# Mutating a nanobody against a Geodermatophilaceae thioesterase

Our target is a thioesterase from Geodermatophilaceae: MPRYRMPVTHRPNRDGSAVTSRHVPYYLALEVASDAWARLLDELGDGLLSTADVAVVHTEFDFRRELFTGELDVDVEVTRVGRSSVAFAVALYQRDLLAGTGETVVAQTDEARLVSVPLSPVQRAMLESLVAA

Our starting nanobody, numbered sequentially along its chain, is: QVQLQESGGGLVQPGGSLRLSCAASGDTKYIRTVGWYRQAPGHQRELVAVKKGPYDPKYTESVKGRFTISRDNARKMVYLQMNSLKPEDTAVYYCNAISSRWYGGYIIEYDYWGQGTQVTVSS

Folding the sequences together gives this model.
Amino acid sequence: MPRYRMPVTHRPNRDGSAVTSRHVPYYLALEVASDAWARLLDELGDGLLSTADVAVVHTEFDFRRELFTGELDVDVEVTRVGRSSVAFAVALYQRDLLAGTGETVVAQTDEARLVSVPLSPVQRAMLESLVAA
Amino acid sequence: QVQLQESGGGLVQPGGSLRLSCAASGDTKYIRTVGWYRQAPGHQRELVAVKKGPYDPKYTESVKGRFTISRDNARKMVYLQMNSLKPEDTAVYYCNAISSRWYGGYIIEYDYWGQGTQVTVSS
Repeated sequence: MPRYRMPVTHRPNRDGSAVTSRHVPYYLALEVASDAWARLLDELGDGLLSTADVAVVHTEFDFRRELFTGELDVDVEVTRVGRSSVAFAVALYQRDLLAGTGETVVAQTDEARLVSVPLSPVQRAMLESLVAA
Repeated sequence: QVQLQESGGGLVQPGGSLRLSCAASGDTKYIRTVGWYRQAPGHQRELVAVKKGPYDPKYTESVKGRFTISRDNARKMVYLQMNSLKPEDTAVYYCNAISSRWYGGYIIEYDYWGQGTQVTVSS
């Protein structure tokens, strides 16, 4: 199961000023989780399926601890392979404490990104090889 | 950085076949799009074939049914099989790759080119 060390920092306010709180809002945690499963797919997809070829169709997340700017350790794994979809489980840690867990499901799209399409046998075999035992 | 190196060009008679190869090296894991372009003397570089992600390859009309692009990710190779060659196919052929990476909710792309390989179809 891959673990990624990933930064989390604030975006500027709408007026361009800096955010002064060290506390990170939940949507930045979701962004880190998103970048983690995306990184797994792009690094291990072997050119057969990349993040540009999928759309998110489901996501859920449980927050357990407050997060602060700095770095997160993110565990990510493939948990299921569906007909046209793949599910990722994500766990966020900060300073070795579990801060949140979630699941994201993505579906393969056609080139126009209008409909979902089934995974090919080669794509399925690749994704199933990533499923944790 | 990605480096692309073509090979397999040469002289062939009309109706003959050639297989072009493109070896990719460097940071190749993010390459999503591969393609072949060609440039004849006095002409602009034109698309020949492109393979984007999991989608079916696309070809310029003049080569449909004669040329086939393929990709071997384990060997980091891109191929162009050229059959039923015509004098009009004479050109320098260039391998192209585009890397795509998700970062912060955006897809970031970089474009890479080989140095070209000459294909000459004699009359």

Every structure and binding outcome here is a computational estimate, and none has been measured.

## Step 1: Gly53→His + Trp102→Phe

We begin with the nanobody's Gly53, in CDR2, which grazes target Asp53. Trp102, in CDR3, hydrogen-bonds to target Asp35 and rests against Asp35, Trp37, Ala38 and Thr51.

Computed binding goes down sharply, with no reliable pose to inspect. Phenylalanine is smaller and lacks the indole NH, a plausible cause, though the histidine may contribute. The starting design remains the current lead.

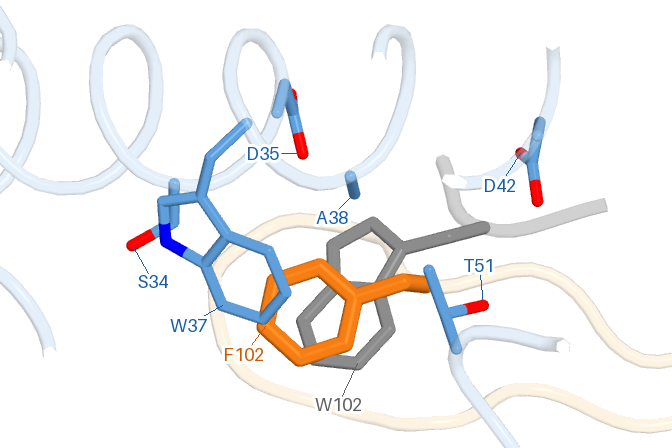
Trp102→Phe near target Asp35, Trp37, Ala38 and Thr51, with the old side chain gray, the new one orange and target residues blue. Throughout, dashed lines are the polar contacts of just the one model drawn; the discussion ignores those that don't recur across predictions.

## Step 2: Lys58→Ser + Gly105→Tyr

Lys58, in CDR2, forms a salt bridge with target Glu111, while Gly105, in CDR3, only brushes target Asp35.

This pair is expected to reduce affinity, so we leave it behind. The new contacts are uncertain. Serine cannot supply the charge that suits Glu111, and tyrosine may crowd the loop, but we cannot separate these effects.

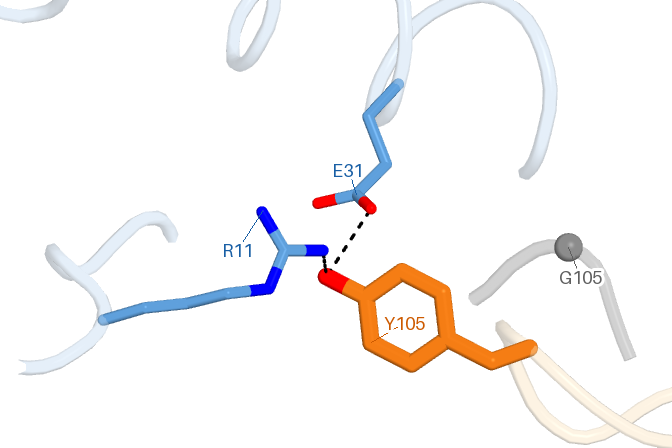
Gly105→Tyr, with target Arg11 and Glu31.

## Step 3: Gly53→Asp + Tyr103→Lys

Both old residues make marginal contact: the nanobody's Gly53 with target Asp53, and its CDR3 Tyr103 with target Asp35.

Computed binding goes down, and the current lead stands. No dependable pose emerges. The new aspartate might repel the target's, or removing the aromatic ring might unsettle CDR3.

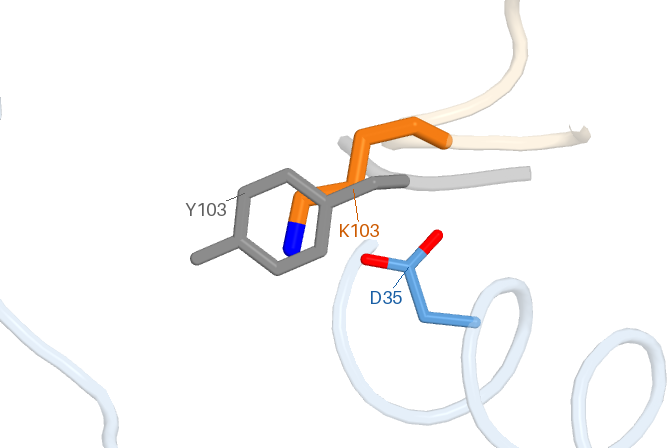
Tyr103→Lys beside target Asp35.

## Step 4: Tyr55→Arg + Tyr103→Trp

Now consider Tyr55, in CDR2. It hydrogen-bonds to the backbone of target Thr109 and Asp110 and lies against Asp110 and Glu111. Tyr103, changing with it, just reaches target Asp35.

Together these mutations are expected to reduce affinity greatly, and neither is kept. The binding geometry is unresolved. We might suspect position 55, which has more to lose, but this pair alone cannot tell us.

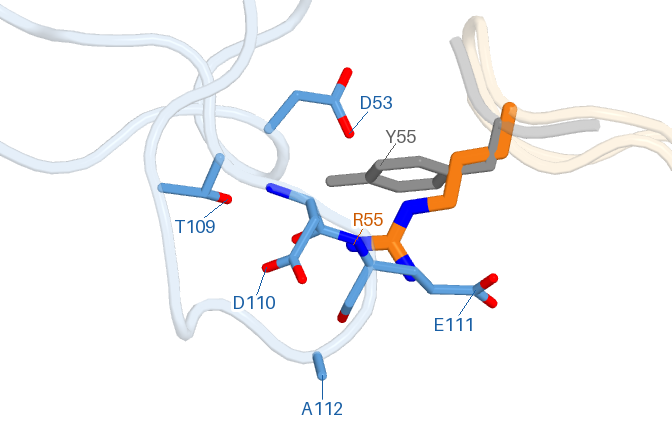
Tyr55→Arg overlaid on the earlier pose, near target Asp53, Thr109, Asp110 and Glu111.

## Step 5: Tyr55→Arg

Here the arginine comes alone, replacing the ring that lies along the target's Thr109–Glu111 loop.

Computed binding again goes far down, without a trustworthy pose, and we keep the tyrosine. So this mutation suffices for a large predicted loss. Although the target loop is acidic, positive charge apparently cannot substitute for a flat ring and a well-placed hydroxyl.

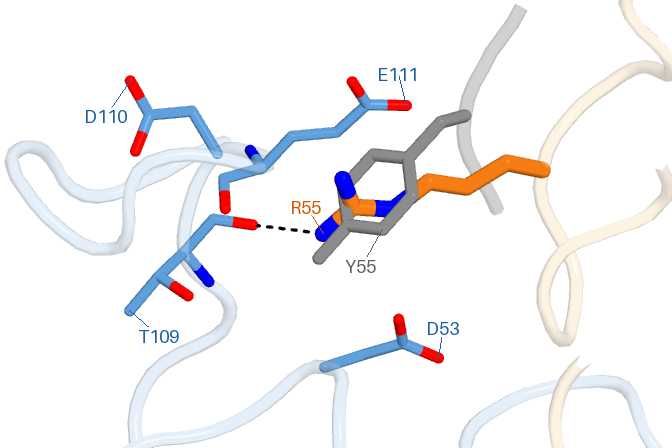
Tyr55→Arg, with target Asp53, Thr109, Asp110 and Glu111.

## Step 6: Gly53→Ser + Tyr103→Asn

Small polar residues now replace the nanobody's Gly53 and Tyr103, which skim target Asp53 and Asp35, respectively.

The change is expected to reduce affinity substantially, and the starting design stays. The variant cannot be placed confidently, and the faint original contacts do not explain the loss. Perhaps these residues shape their loops, since glycine permits backbone angles that other residues resist.

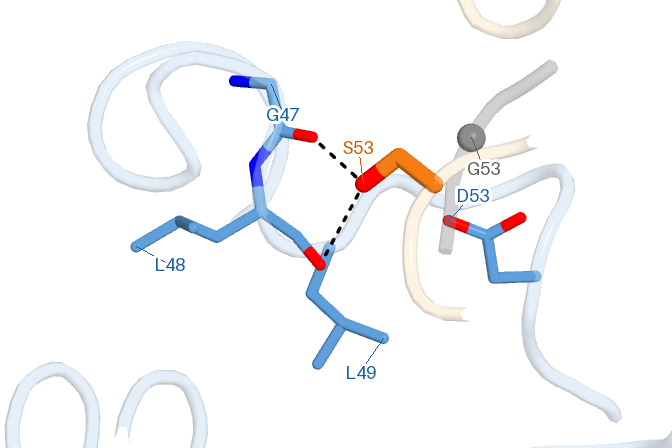
Gly53→Ser near target Gly47, Leu48, Leu49 and Asp53.

## Step 7: Ile107→Tyr

Further along CDR3, Ile107 makes a nonpolar contact with target Ala52.

Computed binding goes up, and this becomes the current lead. Tyr107 lies against target Thr51 and Ala52 and hydrogen-bonds to Ser50 and the Ala52 backbone. Tyrosine probably suits this patch because it offers both a packing surface and a polar group.

Elsewhere, nanobody Lys29 gains a backbone-to-backbone hydrogen bond with target Asp46. Meanwhile, Tyr55 loses its bond to the target's Asp110 backbone, and the Gly104 backbone loses its bond to target Asp35.

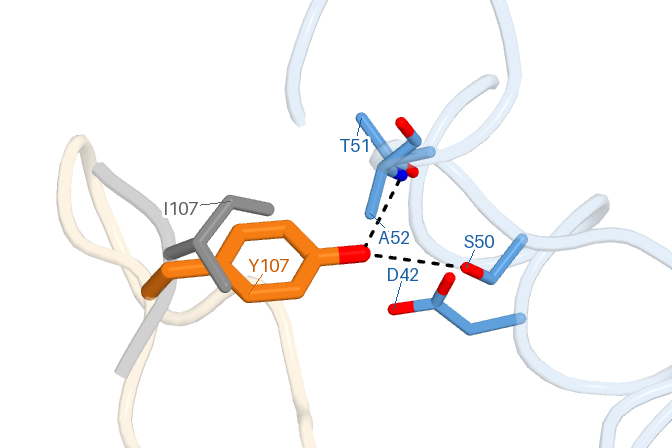
Ile107→Tyr, with target Asp42, Ser50, Thr51 and Ala52.

## Step 8: Tyr55→Asn + Trp102→Tyr

In the current lead, Tyr55 bonds to the target's Thr109 backbone and leans on Asp110 and Glu111. Trp102 contacts target Asp35, Ala38 and Thr51, hydrogen-bonding to Asp35 and, through its backbone, to Asp42.

We see computed binding go down steeply, so both mutations are dropped. There is no convincing pose. Both replacements can hydrogen-bond, which suggests that size and geometry also matter at one or both positions.

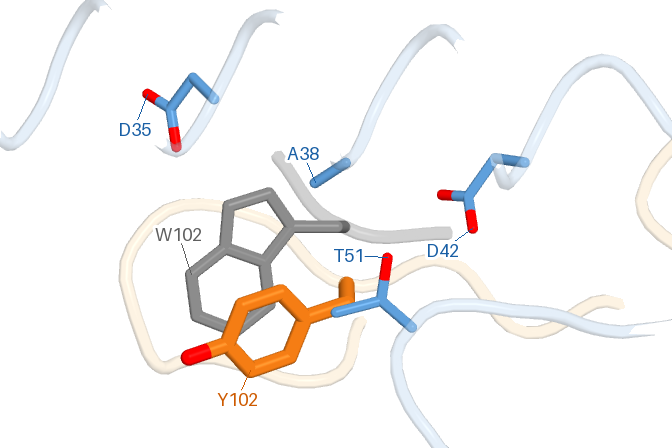
Trp102→Tyr overlaid on the earlier pose, with target Asp35, Ala38, Asp42 and Thr51.

## Step 9: Tyr30→Ile + Arg32→Met

Let's turn to CDR1. Tyr30 sits against target Asp42 and Glu43, while Arg32 touches target Ala52 and forms a salt bridge with Asp53.

These substitutions are expected to reduce affinity markedly, leaving the current lead unchanged. We get no reliable new contacts. Nonpolar side chains probably suit this acidic surface poorly, and methionine cannot keep the salt bridge, though either mutation could dominate.

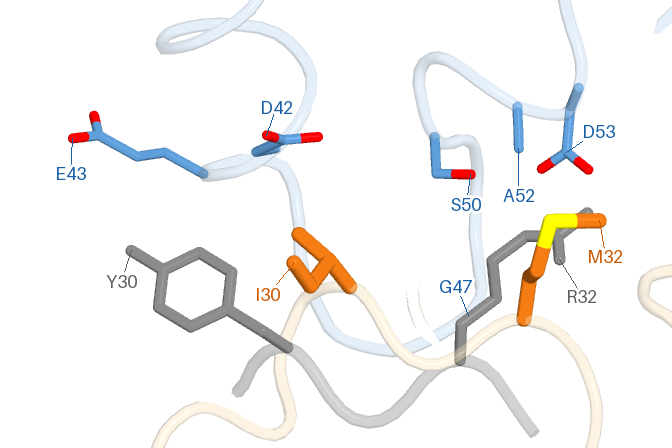
Tyr30→Ile + Arg32→Met near target Asp42, Glu43, Ala52 and Asp53.

## Step 10: Pro54→Asp + Tyr55→Asp

Back in CDR2, Pro54 rests on target Asp53, and neighbouring Tyr55 engages the target's Thr109–Glu111 loop.

Computed binding goes down a long way, with no clear pose, and we discard the pair. The likely trouble is negative charge facing an acidic surface, compounded by losing proline's rigidity and tyrosine's ring.

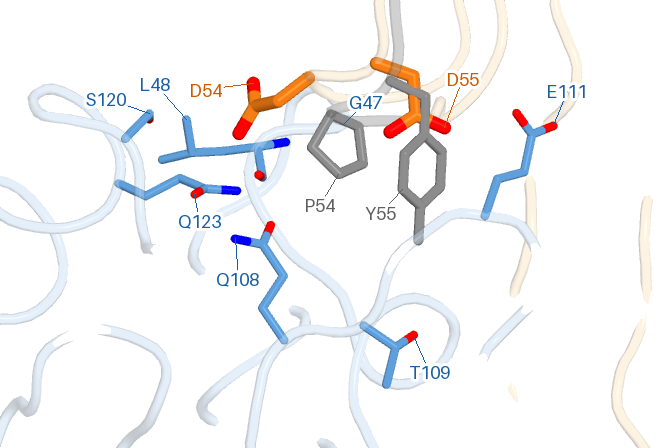
Pro54→Asp + Tyr55→Asp overlaid on the earlier pose, with target residues including Gln108, Thr109 and Glu111.

## Step 11: Tyr55→Met

A flexible, nonpolar chain now replaces the tyrosine that meets target Asp110, Glu111 and the Thr109 backbone.

Methionine is expected to reduce affinity considerably, so Tyr55 stays. The pose is uncertain, but hydrophobic bulk alone seems insufficient without the ring and its hydroxyl.

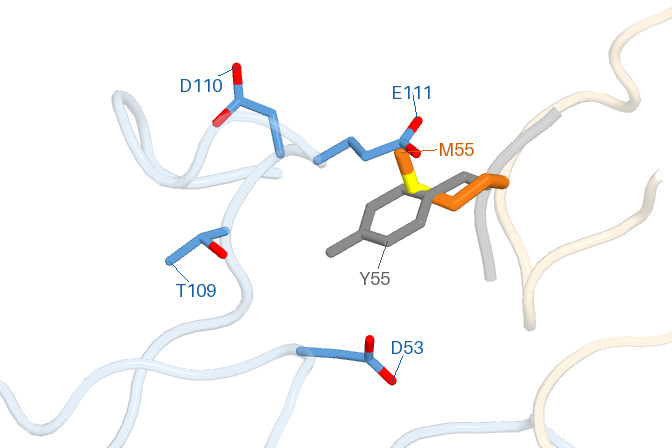
Tyr55→Met overlaid on the earlier pose, beside target Asp53, Thr109, Asp110 and Glu111.

## Step 12: Gly105→Leu

The nanobody's Gly105, in glancing contact with target Asp35, acquires a branched side chain.

Computed binding goes down heavily, and the current lead holds. No credible pose results, and lost contacts hardly account for it. Tyrosine here also belongs to an unfavorable pair, so CDR3 may need glycine's smallness or flexibility.

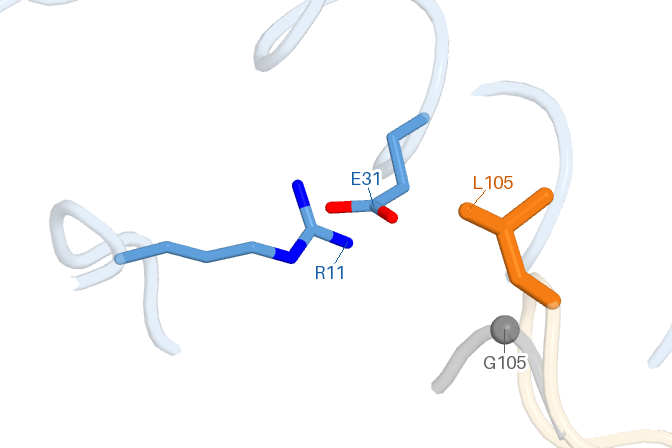
Gly105→Leu overlaid on the earlier pose, with target Arg11 and Glu31.

## Step 13: Thr28→Ile

Thr28, in CDR1, scarcely reaches target Asp46. Isoleucine keeps its branching but lacks its hydroxyl.

This mutation is expected to reduce affinity by a wide margin and is not carried forward. With the pose unresolved, the contacts offer no explanation, although the hydroxyl might support the loop's shape.

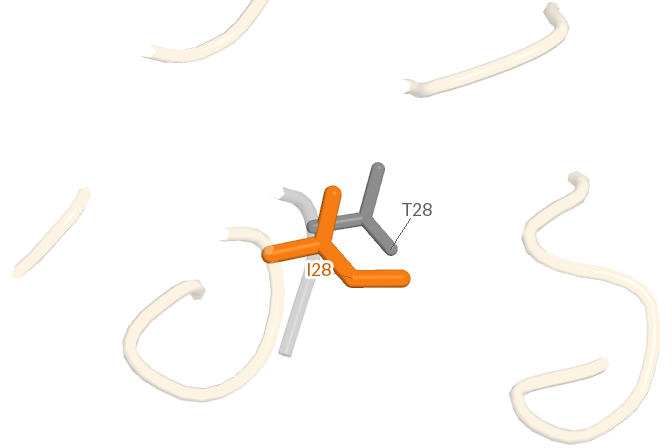
Thr28→Ile, with no target residue close enough to draw.

## Step 14: Tyr55→Ser

Serine keeps a hydroxyl at the position where Tyr55 bonds to the target's Thr109 backbone and covers Asp110 and Glu111.

Computed binding goes down sharply, and we retain the current lead. We have no firm pose, but serine is probably too short to put its hydroxyl in the same place, and it offers little packing surface.

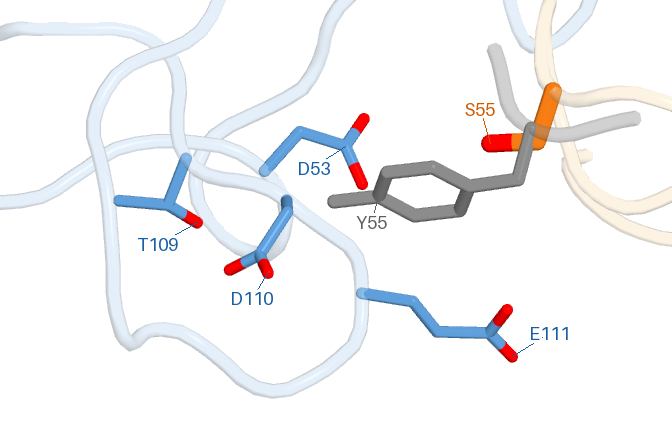
Tyr55→Ser overlaid on the earlier pose, near target Asp53, Thr109, Asp110 and Glu111.

## Step 15: Gly104→Arg + Tyr107→Thr

In CDR3, Gly104 only grazes target Asp35. Tyr107 rests on target Thr51 and Ala52, with hydrogen bonds to Ser50 and the Ala52 backbone.

The pair is expected to enhance affinity, and both mutations enter the current lead. Arg104 lies against target Glu31, forms a salt bridge with it, and hydrogen-bonds to the side chain and backbone of Thr9. Its own backbone bonds to target Arg11 and Asp35. Thr107 makes no consistent contact.

Arginine's reach and charge plausibly outweigh both the lost tyrosine contacts and the nearby positive charge of target Arg11. Neither mutation is tested alone, however, so we cannot assign the credit.

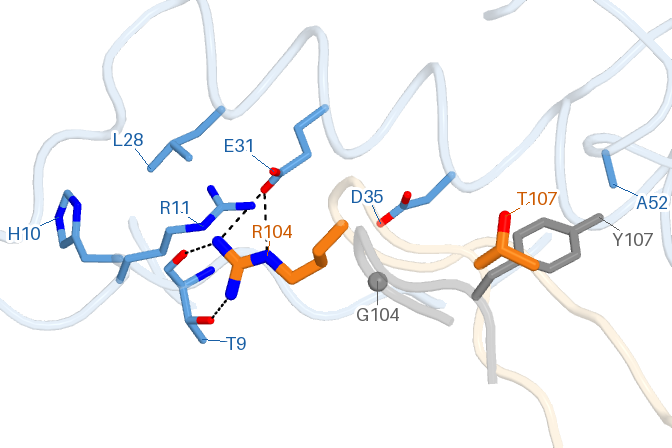
Gly104→Arg + Tyr107→Thr, with target Thr9, Arg11, Glu31, Asp35 and Ala52.

## The resulting design and what the predictions favor

Our best design overall is: QVQLQESGGGLVQPGGSLRLSCAASGDTKYIRTVGWYRQAPGHQRELVAVKKGPYDPKYTESVKGRFTISRDNARKMVYLQMNSLKPEDTAVYYCNAISSRWYRGYTIEYDYWGQGTQVTVSS

It differs from the start by Gly104→Arg + Ile107→Thr. Computed binding goes up greatly relative to that start, and the predicted interface is moderately confident.

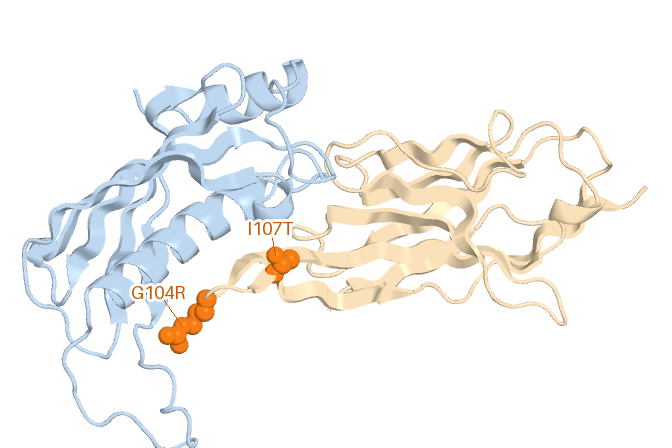
The final complex, with the target pale blue, the nanobody pale orange, and the side chains from Gly104→Arg + Ile107→Thr as orange spheres.

So what does this target want? The predictions favor positive side chains placed against its acidic residues: nanobody Lys29 with target Glu43, Arg32 with Asp53, Lys52 and Lys58 with Glu111, and Arg104 with Glu31. The nanobody's framework also meets target Asp46 through Arg71 and Asn73, neither of which is varied here.

They also favor aromatic residues that both pack and hydrogen-bond: Tyr30 at target Glu43, Trp102 at target Asp35, and Tyr55 along the target's Thr109–Glu111 loop. The evidence is clearest for Tyr55, where arginine, methionine and serine each bring a large predicted loss. At nanobody position 107, tyrosine is preferred to isoleucine, while threonine is accommodated alongside Arg104.

The predictions argue against adding acidic residues to CDR2, giving up salt bridges, or putting bulk at Gly105. They also suggest care with the nanobody's Thr28, Gly53 and Tyr103, because a residue that hardly touches the target is not necessarily free to change.